The target is a coil-containing protein from an unclassified member of the Caudoviricetes, the tailed phages, and the sequence here may be just one domain of it. Its binding site is a largely nonpolar helix face, flanked by acidic residues and adjoining a glycine-rich loop and a pair of strands.

Target sequence: MKIDRFNEVVRSQLDKLGGSVTHEIEPSERGYMLRIDLNTVYVVSRYYSEPNVATISEQLVRVQVGNLYDQLAQVVLDTTLGEGQINVIR

The starting design is a helical minibinder of 94 residues: SRSKRRVKRLLRRGNRLLKRSKRVVRKNPPSEDVSKKLAELYHEALQLMLKIVYRLMKADDDDEDLYDDVKDDRRRLIKAIRKLERIIRRLEKQ

Predicted starting complex, target first:
């Protein structure tokens, strides 16, 4: 798909998942870095090559965004539970 | 404060959702349908937790006690979310 459609599918899926999560897509090397965050404090990312974006289905993008969202949530949960053991963002 | 009431409301929603998930586990035999239902409740709980954390990060400096006032409730909710995750993983291995 074209990069503009890829961006739309990512935004659409994050809106469905909720939780005030935002995203950025940044050109990086010969592809794109998809980054999602909670208030810029908690960040997870995934790289997509130009050929991957061009050929990937919308359904697979939605699945991968869901997986990335779960990774972000795990970072938030782990940070909160380890708050007295690990010095993390306050 | 308004921020404190909003965070406490989200915490109560999370607790009710996790209580509902415990009922699902107790009242139903293991099945793929039960695992899917529990996964849906788990993701709703994650959404609520992310909203709570976001609001705590956006809280005004004027609400200095907000974090301390809700930290125990937040920690208990997170531990319950982790327990639900472990239950789901066990069911998916069956």
């Amino acid at each position: 798909m074209k990069i503009d459609r890829f961006n739309e599918v990512v935004r659409s899926q994050l809106d469905k998942l909720g939780g005030s999560v935002t995203h950025e897509i940044e050109p990086s090397e010969r592809g794109y870095m998809l980054r999602i965050d909670l208030n810029t404090v908690y960040v997870v990312s995934r790289y997509y090559s130009e050929p991957n974006v061009a050929t990937i289905s919308e359904q697979l993008v939605r699945v991968q965004v869901g997986n990335l969202y779960d990774q972000l949530a795990q970072v938030v949960l782990d940070t909160t539970l380890g708050e007295g053991q690990i010095n993390v963002i306050r | 404060s308004r921020s404190k009431r909003r965070v406490k409301r989200l915490l109560r929603r999370g607790n009710r959702l996790l209580k509902r998930s415990k009922r699902v586990v107790r009242k139903n035999p293991p099945s793929e349908d039960v695992s899917k239902k529990l996964a849906e409740l788990y993701h709703e709980a994650l959404q609520l937790m992310l909203k709570i954390v976001y609001r705590l990060m956006k809280a005004d400096d004027d609400d200095e006690d907000l974090y301390d006032d809700v930290k125990d409730d937040r920690r208990r909710l997170i531990k319950a979310i982790r327990k639900l995750e472990r239950i789901i993983r066990r069911l998916e291995k069956q």

Binder helix 2 lies across target A73, V76 and L38 and the G18–S20 loop, while helix 3 covers target L77, T80 and L81. Each candidate is made from the current lead, initially the starting design, and compared with it. All structures and binding changes are computed predictions, unconfirmed by measurement.

The first candidate is L50H+I78F. Binder L50, on helix 2, sits among target G19, L38, Y69, A73 and V76, and binder I78, on helix 3, rests against target L77, T80 and L81. All told, the variant is predicted to bind the target far more weakly. No reliable bound arrangement emerges. A polar histidine may be costly to bury, or phenylalanine too bulky, but the two effects cannot be separated.

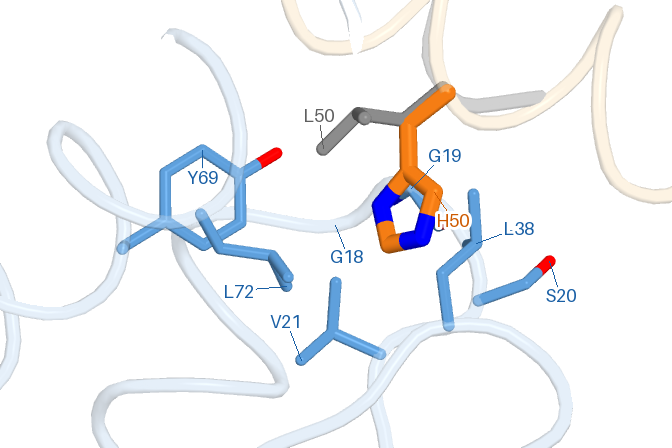
L50H is overlaid on the earlier pose near target G19, L38 and Y69, with the old side chain gray, the new one orange and target residues blue. These views use one predicted model apiece and draw its polar contacts as dashes; a bond that most other predictions lack is treated as absent in the text.

Q47K replaces a helix 2 glutamine that hydrogen-bonds to the backbone of target L17 and lies against G18. The Q47K variant is expected to bind much less strongly. Its placement on the target is uncertain. A longer, charged side chain may fit poorly so close to the loop backbone.

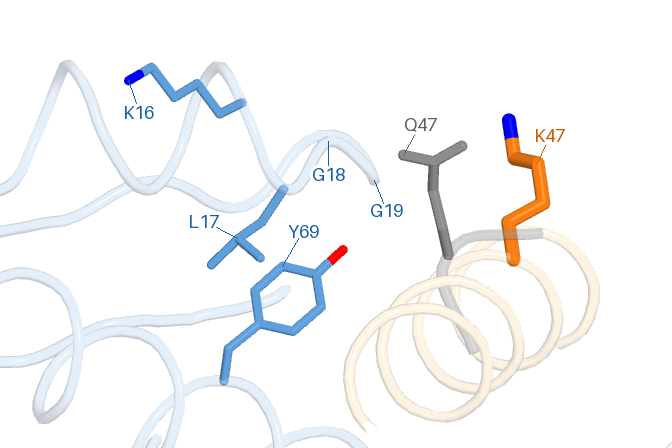
Q47K is shown beside target K16, L17, G18, G19 and Y69.

Y42Q changes the binder's Y42, a helix 2 residue that hydrogen-bonds to target Q74. Following Y42Q, the modelled complex shows severely impaired binding. The new contacts cannot be assigned with confidence. Since glutamine can also form hydrogen bonds, the reach or bulk of the tyrosine ring seems to matter.

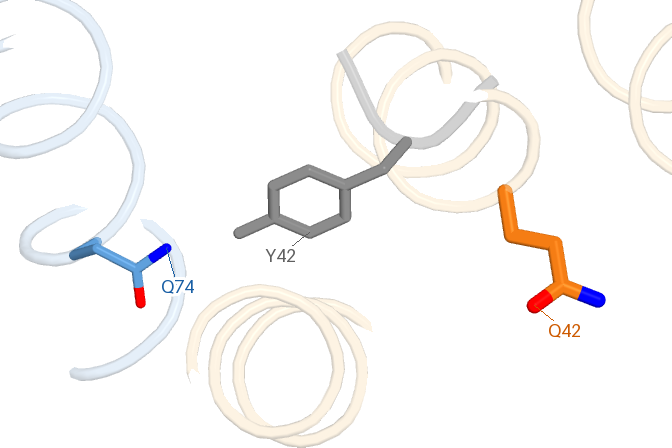
Y42Q is superimposed on the earlier pose beside target Q74.

I78N puts asparagine where the binder's isoleucine meets target L77, T80 and L81. Should the binder carry I78N, its predicted affinity falls sharply. The variant finds no convincing docking position. A small amide is presumably a poor partner for this leucine-rich patch.

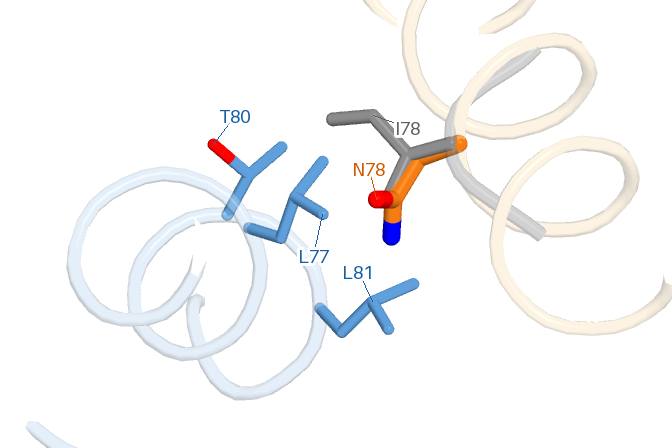
I78N is laid onto the earlier pose with target L77, T80 and L81.

Y54N removes a helix 2 ring that lies against target S20, L38 and N39. Swapped into the current lead, Y54N greatly impairs computed binding. There is no dependable complex to inspect, but asparagine is probably too small to cover the surface that tyrosine spans between loop and strand.

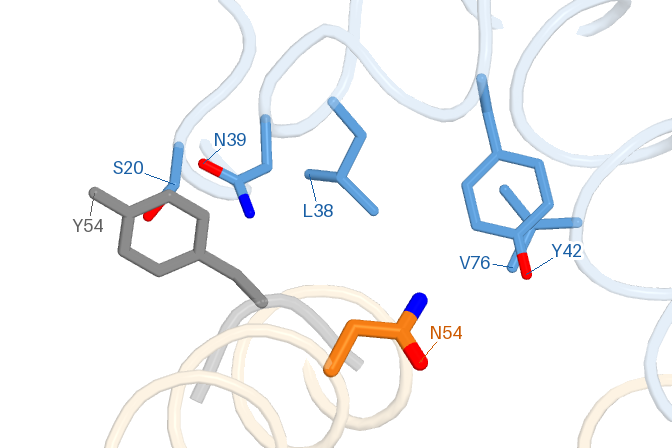
Y54N is overlaid on the earlier pose near target S20, L38 and N39.

Y42L returns to the binder tyrosine that hydrogen-bonds to target Q74. All told, the Y42L variant is predicted to bind more weakly. Leucine makes no lasting target contact, and nearby binder L46 loses its hold on target L77. The penalty is milder than with glutamine, which suggests that nonpolar bulk replaces part of what tyrosine supplies.

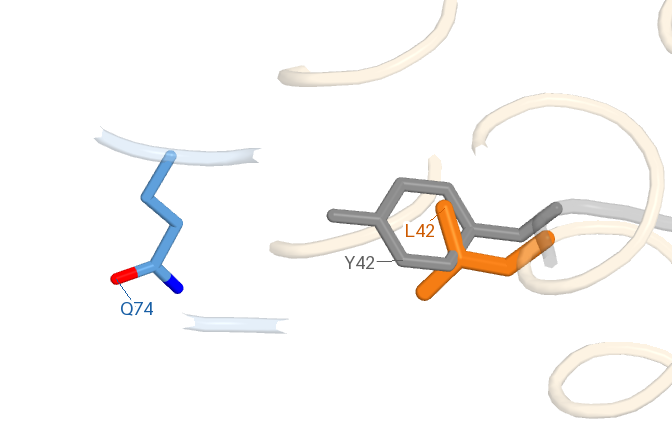
Y42L is shown with target Q74.

Q47L puts a nonpolar side chain in place of the binder amide that meets target L17 and G18. This variant is expected to bind far less strongly. Its binding geometry is unresolved. Leucine cannot hydrogen-bond to the loop, and its branched shape may also sit badly against the exposed backbone.

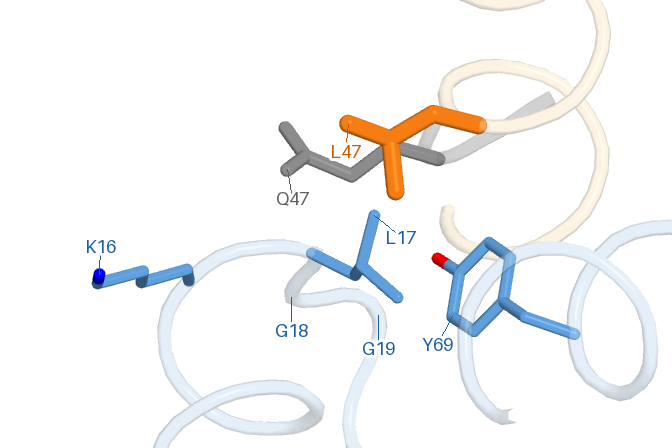
Q47L appears alongside target L17, G18, G19 and Y69.

Q47H places a polar ring at the same binder position, where glutamine contacts target L17 and G18. Following Q47H, the complex shows much poorer predicted binding. No trustworthy pose results. Polarity alone appears insufficient, and the loop may favor glutamine's slim, flexible, neutral side chain.

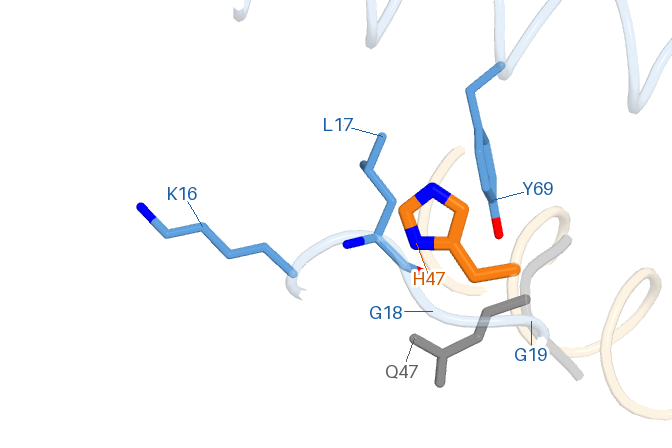
Q47H is drawn with target L17, G18, G19 and Y69.

Q47L+L50F alters both the binder glutamine at target L17 and G18 and the leucine nestled among target G19, L38, Y69, A73 and V76. Should the binder carry both, its affinity is expected to drop steeply. The pair cannot be placed reliably on the target. Q47L alone already carries a large penalty, so this says little about phenylalanine.

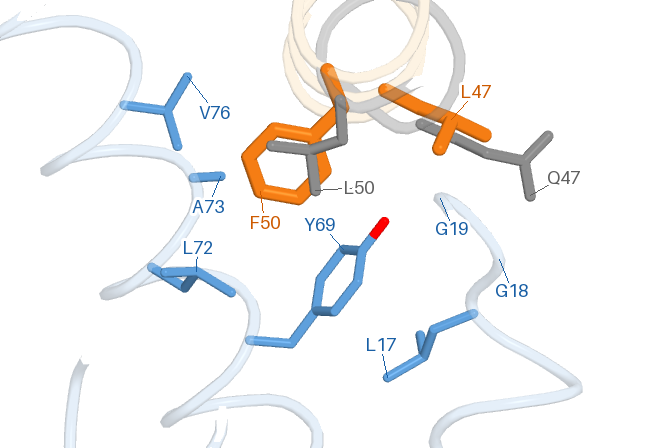
Q47L+L50F is shown among target L17, G18, G19, Y69, A73 and V76.

Q47E+R82K spans two helices. Binder Q47 meets target L17 and G18, while R82, on helix 3, hydrogen-bonds to target Q74, leans on L77 and forms a salt bridge with D78. Swapped into the current lead, the pair severely impairs modelled binding. Its contacts remain undetermined. Glutamate cannot donate a hydrogen bond, and lysine keeps arginine's charge without its broad hydrogen-bonding group, so either could be responsible.

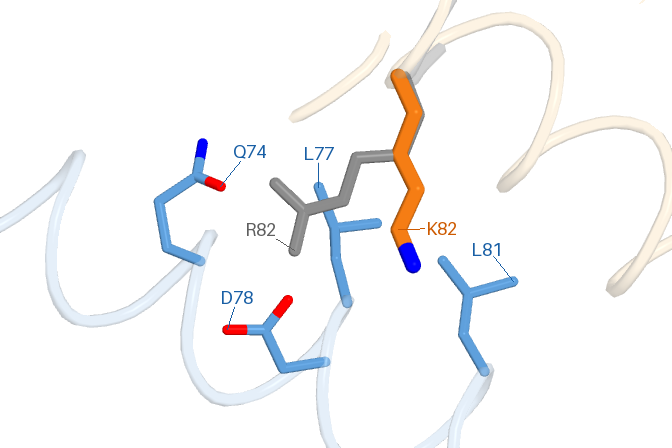
R82K is superimposed on the earlier pose with target Q74, L77, D78 and L81.

Y42S+L50E shortens the binder side chain that reaches target Q74 and puts an acid where leucine meets target G19, L38, Y69, A73 and V76. All told, the variant binds far more weakly in the prediction. No credible complex emerges. Burying a charge on this nonpolar surface is likely to be costly, though losing the tyrosine could also account for the result.

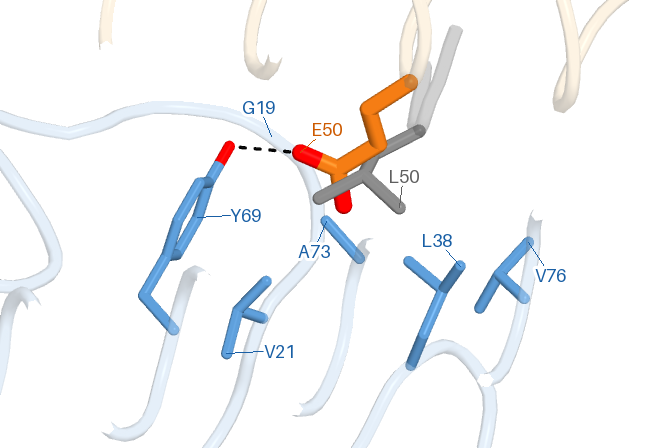
L50E is shown among target G19, V21, L38, Y69, A73 and V76.

H43K replaces the helix 2 histidine that hydrogen-bonds to target D70. The H43K variant is predicted to bind much less strongly. Its position on the target is unclear. Although lysine could in principle pair with aspartate, the compact ring may suit this spot better than a long, charged chain.

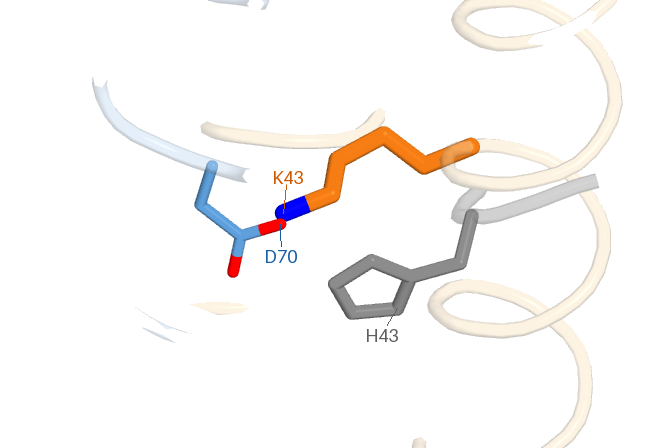
H43K is laid onto the earlier pose next to target D70.

L46Y enlarges a helix 2 residue that rests on target A73 and L77. Following L46Y, computed binding is greatly impaired. The variant has no well-defined bound position. A tyrosine ring plausibly needs more room than the close approach to the target helix allows. The starting design remains the current lead.

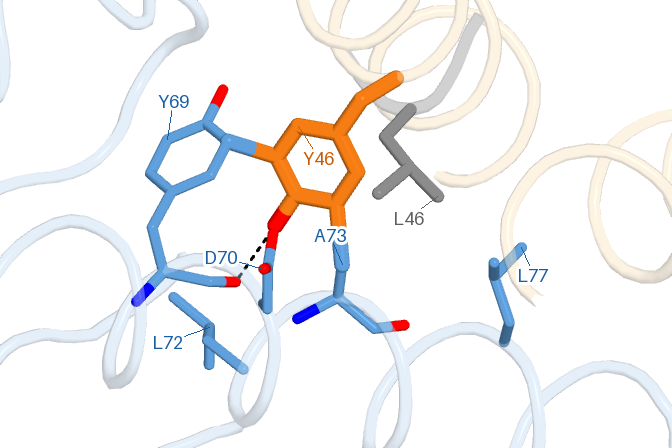
L46Y is drawn near target Y69, D70, A73 and L77.

M57D puts a short acid in place of the helix 2 methionine that touches target L38, N39, V41 and Y42. Should the binder carry M57D, its predicted affinity rises, and this candidate becomes the current lead. The aspartate lies against the target's Y42 and hydrogen-bonds to it, and the binder shifts. Helix 1 gains contacts, with binder L11 and R12 meeting target L81 and binder N15 meeting target L77. Meanwhile, binder H43 and Q47 lose their hydrogen bonds to target D70 and L17, respectively, and binder L46 leaves target L77. A carboxylate is a good partner for a tyrosine hydroxyl, and that bond together with the helix 1 contacts may outweigh the losses.

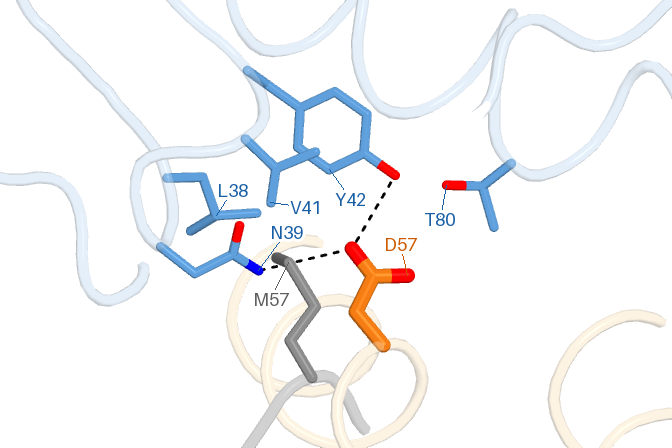
M57D is shown with target L38, N39, V41, Y42 and T80.

K51R+D57N changes the helix 2 lysine lying against target G19 and the aspartate bonded to target Y42. Swapped into the current lead, the pair strongly impairs predicted binding and is not kept. Binder R51 still meets target G19, but N57 only grazes target N39 and Y42. The binder shifts, and its L11, R12 and N15 lose their recently gained contacts. Binder Y42 regains its bond to target Q74, and binder I78 returns to target L77 and T80. The acid may help hold the orientation that engages helix 1, although neither substitution is tested alone.

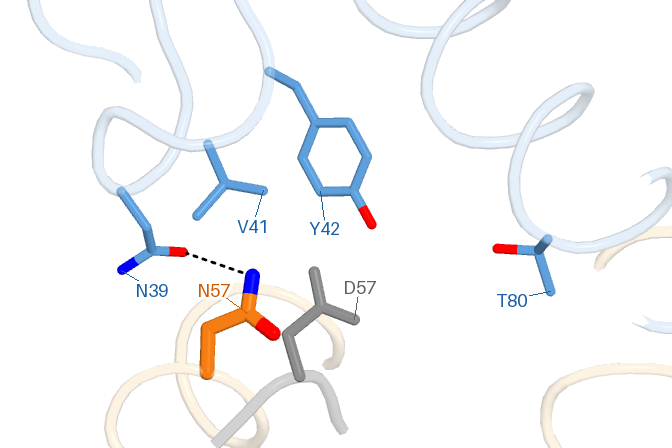
D57N appears beside target N39, V41, Y42 and T80.

Q47K is next made in the M57D background, where the binder's glutamine touches target G18 without bonding to L17. All told, the variant is predicted to bind far more weakly. It again lacks a reliable pose. Loss of the backbone hydrogen bond therefore seems an incomplete explanation at this position, and shape or charge beside the loop probably matters too.

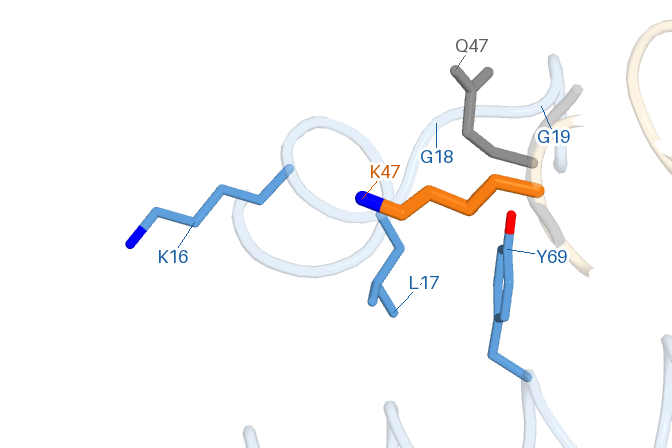
Q47K is drawn against target K16, L17, G18, G19 and Y69.

K8L+K51R replaces two binder lysines, K8 on helix 1 against target L81 and K51 on helix 2 against target G19. The variant is expected to bind more strongly and becomes the current lead, retaining M57D. Binder L8 only brushes target T80 and L81, R51 keeps the contact with target G19, and binder L11 loses touch with target L81. These contacts do not explain the gain, and neither substitution can be credited separately. Arginine is evidently tolerated here, which points toward D57N as the cause of the earlier loss.

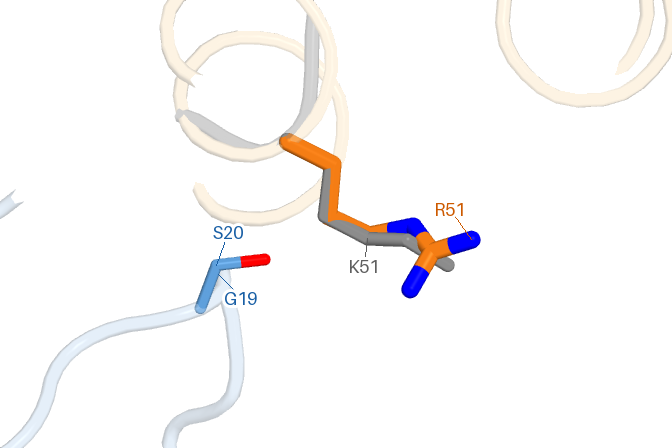
K51R is shown next to target G19 and S20.

L46V+D57N shortens the binder leucine now resting on target Y69 and A73 and neutralizes the aspartate bonded to target Y42. Following these substitutions, the modelled complex shows greatly impaired binding, and the current lead stands. Binder V46 scarcely reaches target A73, and N57 makes only glancing contact with target N39, V41 and Y42. As the binder shifts, its Y42 and Q47 recover their bonds to target Q74 and the L17 backbone, its R74 meets target T80, and its N15 leaves target L81. Both candidates containing D57N thus drift toward the starting contacts, suggesting a role for the charge, though valine's shorter reach may contribute.

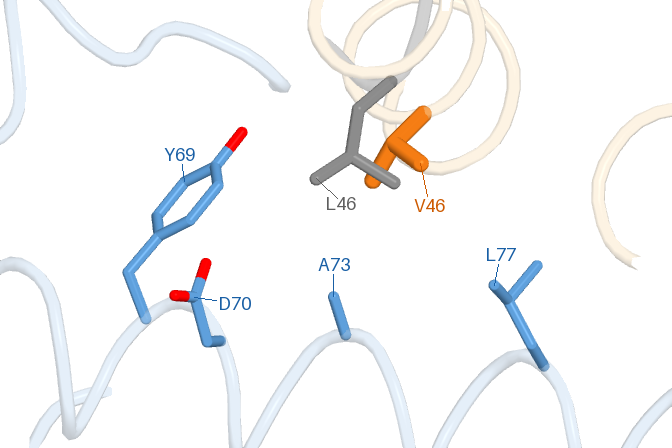
L46V is drawn with target Y69, D70, A73 and L77.

The best design overall carries K8L+K51R+M57D. It is predicted to bind far better than the starting design, and its interface is modelled with confidence.

Final sequence: SRSKRRVLRLLRRGNRLLKRSKRVVRKNPPSEDVSKKLAELYHEALQLMLRIVYRLDKADDDDEDLYDDVKDDRRRLIKAIRKLERIIRRLEKQ

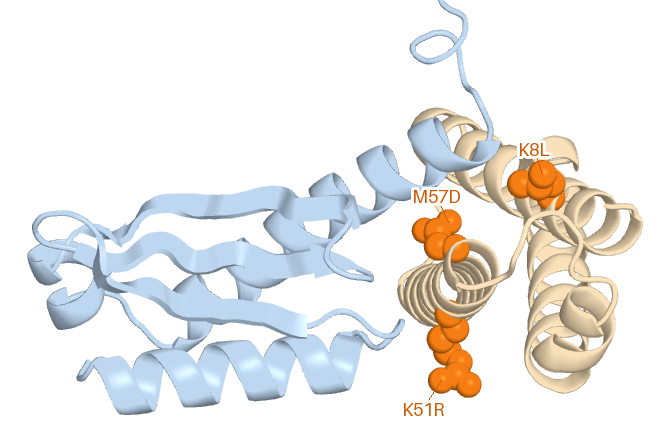
The whole final complex is shown with the target pale blue, the binder pale orange and the side chains of K8L, K51R and M57D as orange spheres.

The predictions favor a binder whose helix 2 presents a closely fitted nonpolar center. Binder L46, L50 and V53 together cover target L38, Y69, A73 and V76, binder M49 meets target L77, and the aromatic Y54 spans target S20, L38 and N39. Along the target's L17–G19 stretch, they favor histidine at binder position 43, now bonded to the L17 backbone, and glutamine at 47, with arginine accepted at 51. They also favor aspartate at 57, bonded to target Y42, in an orientation that brings binder R12 and N15 onto target L81. Leucine at 8 and arginine at 51 are supported as an improvement only together.

The predictions disfavor replacing binder Q47, whether with a charged, nonpolar or ring-bearing side chain, and they disfavor lysine at 43, tyrosine at 46 and asparagine at 54 or 78. Binder Y42 is worth keeping, at least in the starting orientation. Changes to binder L50 and R82, along with L46V and D57N, appear only in pairs with much weaker predicted binding, so they are best avoided even though their individual costs are unknown.